Student: What is the target, and where is the site?

Tutor: It is a bacterial DUF302 domain-containing protein. The site covers part of a helix, the loop following it, and a nearby strand and its adjoining loop. All structures and outcomes here are computed, with no assay behind them.

Student: The target sequence is: MSYYFSKTLHISFDRAIAKVTESLQQSGFGILTEIDVQATMMKKLKIDMQSYKILGACNPAFAYQALQIEDKIGTMLPCNVVVQQTENGVEIAAIDPVASMQAVENPTLKEISEQVRVKLEEAIDRLED

The starting antibody Fv is: VH: QVQLLESGGKLVKPGGSLRLSCAASGFTFSDSNMIWIRQAPGKGLEWISYIDRSGDEIIYADSLMGRFTISRDNAKNSLYLQMNSLRTEDTAVYYCARLGQFDLYKKEPAGGLEHWGQGTLVTVSS VL: DIVMTQSPLSLPVTPGEPASISCRSSQSLQNDDGVNLLEWYLQKPGQSPQLLIYLASERQSGVPDRFSGSGSGTDFTLKISRVEAEDAGVYYCMQVYEDPDTFGGGTKVEIK

The predicted pose of the binder on its target:
């Protein structure tokens, strides 16, 4: 069972960031956080790696509902989307929130996580070169 | 396999200009950070300049005093060093180098200046 | 700029014996996370330099385990437990703590 949905695009890294940001917005997600992992490794260790960003995607309506049900759910928010350079293109991977929340023993939250999964999967499926 | 090939080194007179090139292959050049290093005959290594993958972050050694310009053309897989107002103390073998890059798919650790070219000799003399 | 001082300048070594090279920096190379941003390079006669050690103590792939790096802050050491003929050359340390990066002056290792 995979914990993410992914697609590879054959475009530049920066264009892939722009495309996934737009697709997430169409599914109701704004980008709240951005971690440039390559830049962080260079700054902290002077070790380079392939370009790699973690985007924190948030749908505020779903986030508000989840927090009302499980106040500690903020430890699993926002939903992470990874964009990384590979030899064969730029891969974009979004967390499957149903898989990530399996340890949360709150059945009311399951319905919300399934709705979020559908929206994230649609955002990834919509990506085209 | 990673390959770096410097070219353009030759004899020039003091005050002259020269452009060095470094042709890259065997890796994704547009996703790599690049460095120039030089070595005067019989002397040690001197770090000269750095340019990141996008060309937005550029660093020079203070000793260059603004006389050199690093640049890159990612479409041509090429790194450049434009050298102006050359002095006799700029006589050296010039190396291009690629900063080692951790490969997430091969899971091979990497650090430091992992790949070096063979060097090209610049002689500044009357 | 950070000044890197190596000693000795020249080190004749009998094959099979240990060797030790010192590198000192004019300021600490340890960042806020406790990481020491120092590298070691070897330039064999007639060759381009090659990386041996990064992060003060991490061996580059393919470097024999007879090479080890140690130290922290301003004082670093490269050790070769049993020198072989192929280890001859000039050894350089380089700091990558602050821009611009700077090399030490080099230590020439000669096999006697």

Tutor: Numbering is sequential along each chain. Antibody residues carry VH or VL, and the others are the target's. Initially, VL meets the target from K44 to I47, while VH covers D48 to Y52 and reaches the strand at Q84 and T86.

Student: What happens with VH L99W and K106F plus VL V35K and V96Y?

Tutor: Predicted affinity falls sharply, leaving no reliable pose. VH L99 originally rests against M42 and D48, VL V35 against L45 and VL V96 against K46, while VH K106 grazes E87. Crowding or a misplaced charge could be responsible, but the swaps cannot be separated. The start remains the working design.

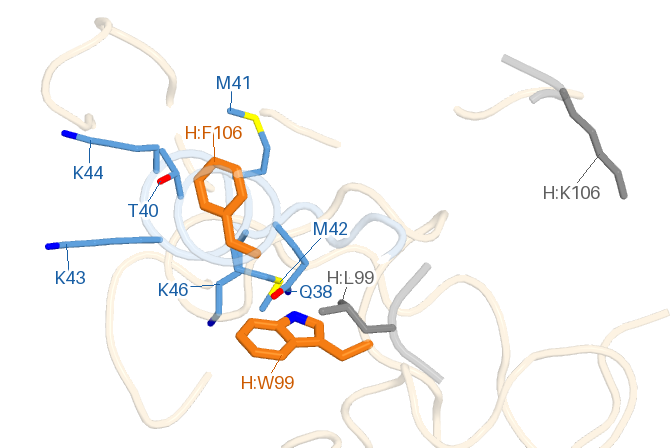
VH K106F and L99W are overlaid on the earlier pose near target Q38, M42 and K46, with old side chains gray, new ones orange and target residues blue. These views use one predicted model apiece and draw its polar contacts as dashes; the description keeps to bonds found in a majority of the models.

Student: How about VH G111L with VL L37Q?

Tutor: The pair is predicted to be harmful. VH L111 in CDR-H3 gains packing on I47, but VL position 37 in CDR-L1 trades nonpolar contact with L45 for a backbone hydrogen bond. CDR-H3 also loses contacts with M49, Q50 and Q84, so the gains may come at the expense of its fit.

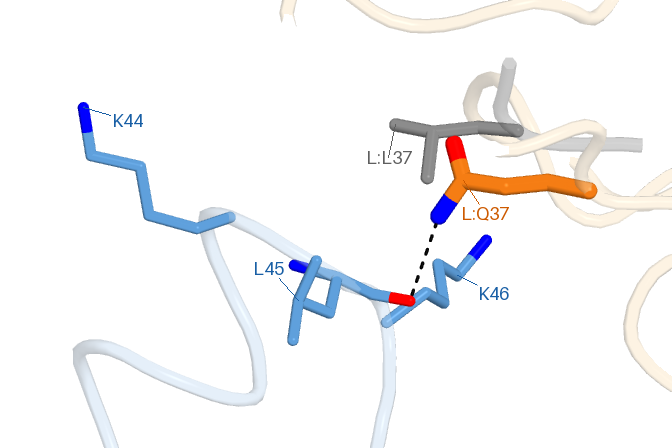
VL L37Q is shown beside target K44, L45 and K46.

Student: And VH R53T?

Tutor: It comes out behind in the prediction. This CDR-H2 arginine forms a salt bridge with D48, lies against Q38, and hydrogen-bonds to S51 and the M49 backbone. Threonine, short and uncharged, keeps none of that, suggesting that reach and positive charge matter here.

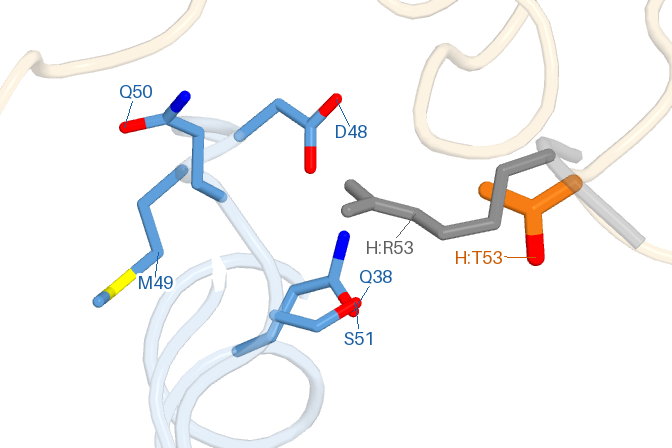
VH R53T is shown with target Q38, D48, M49 and S51.

Student: What does VL Q60A do?

Tutor: It is predicted to be harmless, with no clear gain either. Neither side chain at this CDR-L2 position makes lasting contact with the target, although VH Y105 loses its hydrogen bond to Q84. The working design stays unchanged.

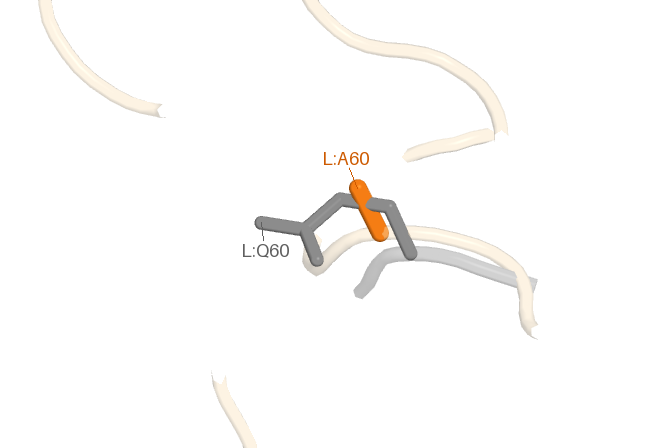
VL Q60A is shown with no target residue close enough to draw.

Student: What about VH G100S and Y105N with VL L55Y?

Tutor: Predicted affinity hardly moves. VH position 100 still only brushes D48, and VH N105 gives up the tyrosine's hydrogen bonds to Q84 and E91 and most of its packing. VL Y55 still lies against I47 and now hydrogen-bonds to the L45 backbone. Gains may offset losses, or those strand contacts may matter little. These swaps are not kept.

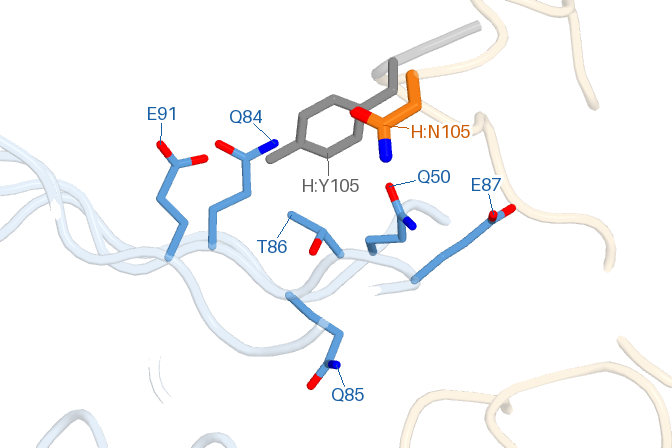
VH Y105N is shown near target Q84, T86, E87 and E91.

Student: How does VL V35R fare?

Tutor: Predicted affinity drops steeply, and no dependable pose emerges. The CDR-L1 valine sits against L45, and arginine would bring a long, charged side chain to that nonpolar contact, close to positive K44. The lysine tried here earlier may have had the same problem.

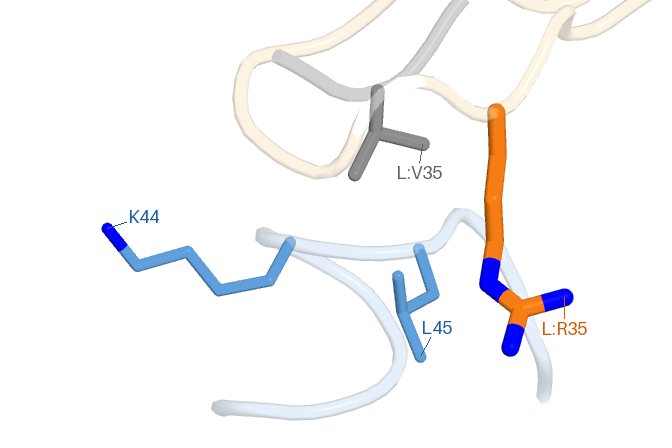
VL V35R is shown beside target K44 and L45.

Student: Suppose we combine VH R53N and L104K with VL L55I and D99G?

Tutor: That variant comes out far behind in the prediction, with its pose unresolved. It removes the arginine that pairs with D48 and puts a charge where VH L104 nestles against M49 and Y52. Both are plausible costs, but it also alters VL L55, which touches L45 and I47, and VL D99, at the fringe of K46.

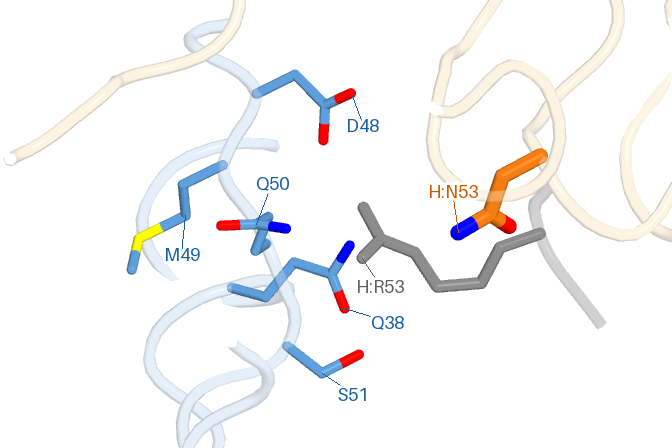
VH R53N is shown with target Q38, D48, M49 and S51.

Student: And VH F102W, D103N and Y105E with VL D101G?

Tutor: Predicted affinity rises, and this becomes the working design. In CDR-H3, VH D103 sat close to the similarly negative E87, whereas neutral asparagine hydrogen-bonds to it, plausibly relieving repulsion. VH W102 adds packing on M41, and VH E105 retains only the tyrosine's contact with T86. VL G101 loses the salt bridge to K46. No single swap can be credited.

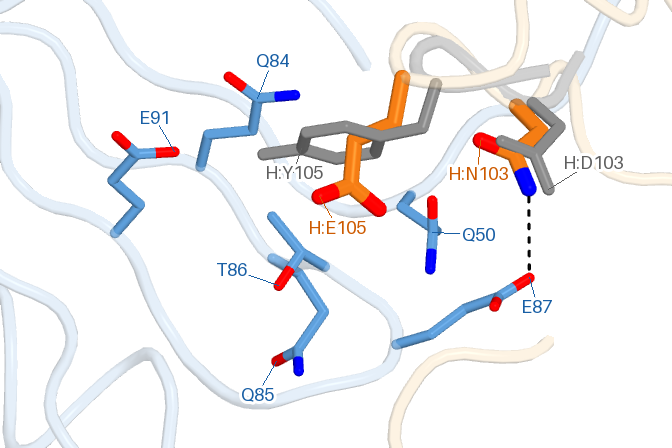
VH Y105E and D103N are shown near target Q84, T86, E87 and E91.

Student: What follows from VH W102A with VL G101D?

Tutor: Together they are predicted to be helpful, and both carry forward. Alanine loses M41 but still touches M49 and keeps the backbone-to-backbone hydrogen bond with D48, so a large ring seems unnecessary. The restored VL aspartate in CDR-L3 pairs with K46 again, and VL D33 recovers a salt bridge to K44 that the previous variant lacked.

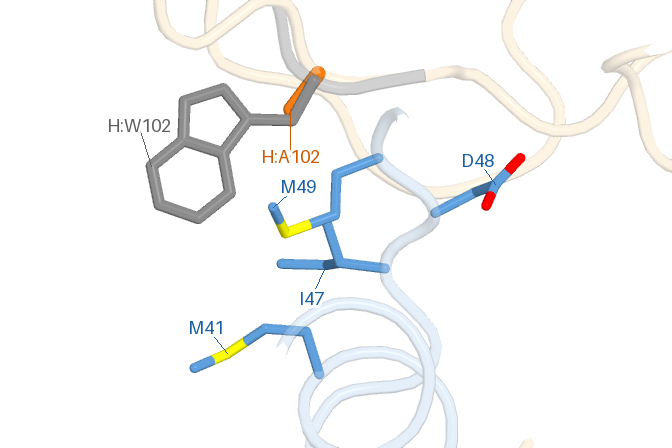
VH W102A is shown with target M41, D48 and M49.

Student: How about VH Y50V and N103Y with VL V96Y and D99G?

Tutor: The set is predicted to be very harmful, and yields no trustworthy pose. It replaces VH N103, the partner of E87, and puts a rigid ring where VL V96 meets K46. VH Y50 and VL D99 only skim M42 and K46, respectively. Both VL swaps appeared in earlier poor variants, but never alone, so the cause stays uncertain.

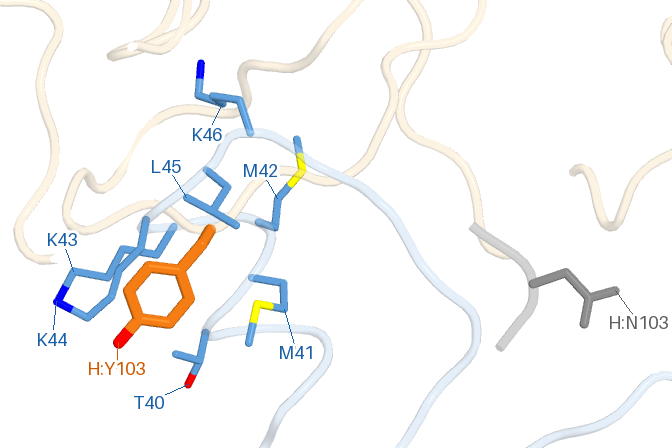
VH N103Y is overlaid on the earlier pose, with target residues T40 through K46 drawn.

Student: What of VH L104M with VL D33E and Y54A?

Tutor: Predicted affinity falls a long way. VH M104 keeps M49 but loses Y52, VL E33 no longer makes the aspartate's salt bridge to K44, and alanine removes the framework tyrosine's packing on I47. VL L37 and VL L55 also let go of L45, suggesting that the whole VL side loosens.

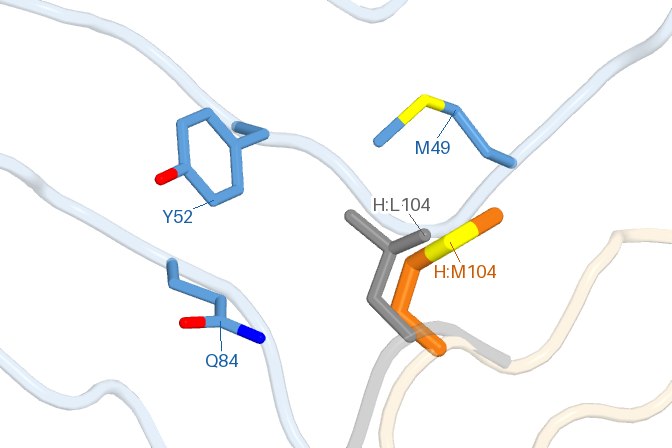
VH L104M is shown near target M49, Y52 and Q84.

Student: And VL V35L alone?

Tutor: It lands behind the working design in the prediction. Leucine is nonpolar and larger than valine, yet makes only glancing contact with L45. VL L37 and VL L55 lose L45 too, and the K44 salt bridge disappears. Taken with arginine, this suggests that the spot needs valine's compact shape.

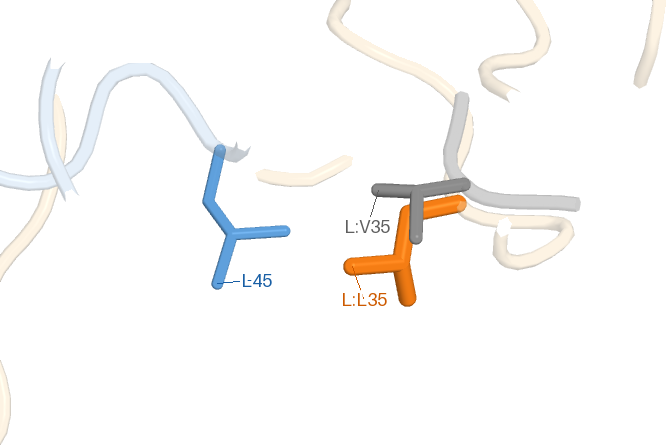
VL V35L is shown beside target L45, with the old binder overlaid on the new pose.

Student: What does VH L104P do?

Tutor: Predicted affinity rises, giving a new working design. Proline keeps M49 and gives up Y52, while its neighbors adjust. VH A102 adds a backbone hydrogen bond with Q50, VH N103 trades its E87 bond for packing on Q50, and VH E105 bonds to the E87 backbone. Proline restricts the backbone, so it may hold CDR-H3 in a suitable shape.

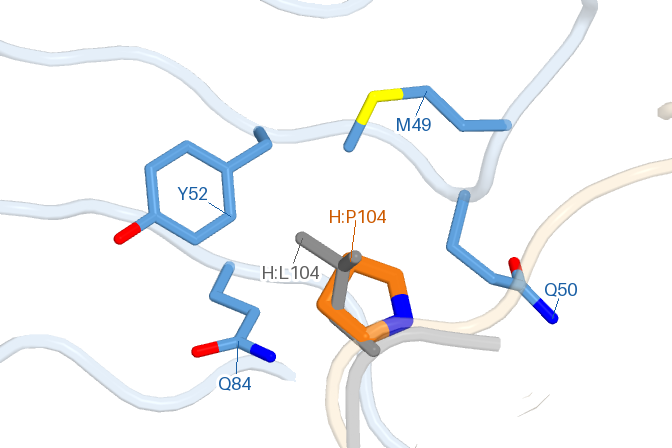
VH L104P is shown with target M49, Q50, Y52 and Q84.

Student: How do VH D31S and VL V96R and D101S fare together?

Tutor: They come out ahead in the prediction and join the working design. VL R96 in CDR-L3 still lies against K46 and adds hydrogen bonding, including to its backbone, while VL S101 gives up the salt bridge. Arginine beside lysine looks unfavorable, but backbone bonding may compensate. VH S31 in CDR-H1 barely reaches D48, like the aspartate, though it removes a nearby negative charge. Their separate contributions are unknown.

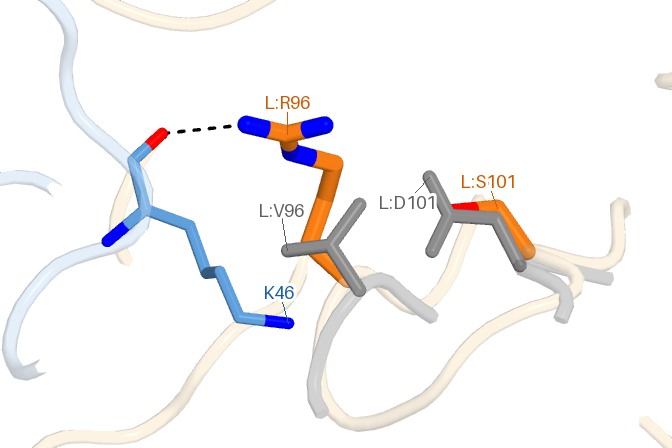
VL V96R and D101S are shown beside target K46.

Student: And VH Q101R with VL Y97P?

Tutor: Predicted affinity stays about level, so neither is kept. Arginine preserves the glutamine's packing on D48, M49 and Q50 and replaces its D48 hydrogen bond with a salt bridge. VL position 97 remains marginal to K46. VL D99 gains a salt bridge to K46, but VL packing on K46 and L45 thins, perhaps canceling the gains.

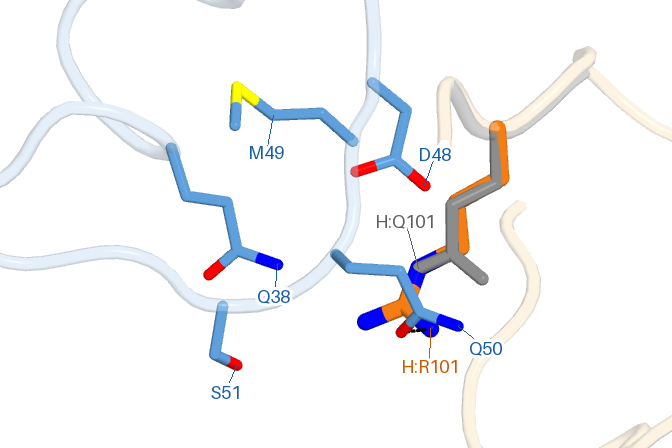
VH Q101R is shown with target D48, M49 and Q50.

Student: Which design is best overall?

Tutor: The one carrying VH D31S, F102A, D103N, L104P and Y105E with VL V96R and D101S. It comes out far ahead of the start in the prediction, with a confidently modelled interface.

Its sequence is: VH: QVQLLESGGKLVKPGGSLRLSCAASGFTFSSSNMIWIRQAPGKGLEWISYIDRSGDEIIYADSLMGRFTISRDNAKNSLYLQMNSLRTEDTAVYYCARLGQANPEKKEPAGGLEHWGQGTLVTVSS VL: DIVMTQSPLSLPVTPGEPASISCRSSQSLQNDDGVNLLEWYLQKPGQSPQLLIYLASERQSGVPDRFSGSGSGTDFTLKISRVEAEDAGVYYCMQRYEDPSTFGGGTKVEIK

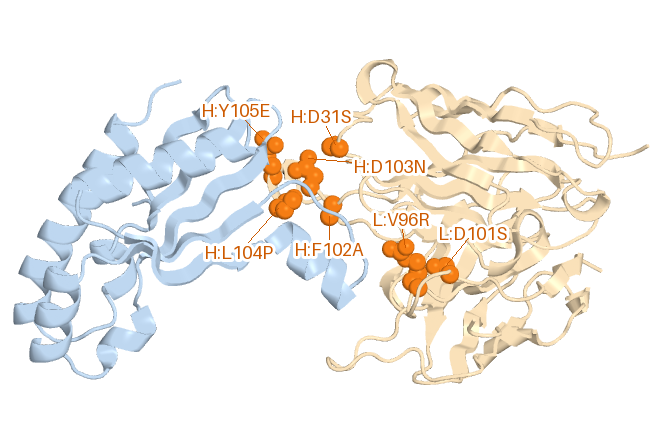
The final complex is shown with the target pale blue, the binder pale orange and side chains differing from the start as orange spheres.

Student: So what does this target want from a binder?

Tutor: The predictions favor a close fit along K44 to Q50. Around D48, they favor positive VH R53, with VH N33 and VH Q101 supplying hydrogen bonds. In CDR-H3, small VH A102 suffices for backbone pairing with D48 and Q50, rigid VH P104 suits M49, and neutral VH N103 appears a good neighbor for Q50 and E87.

For L45 and I47, they favor a nonpolar surface of compact VL V35, the leucines VL L37 and VL L55, and aromatic VL Y54. Acidic VL D33 complements K44, while K46 can be held through packing and backbone bonding by VL R96, without a salt bridge.

They argue against enlarging or charging VL V35, shortening VH R53 and, less certainly, stripping the packing around L45 and I47 or placing an acid at VH position 103.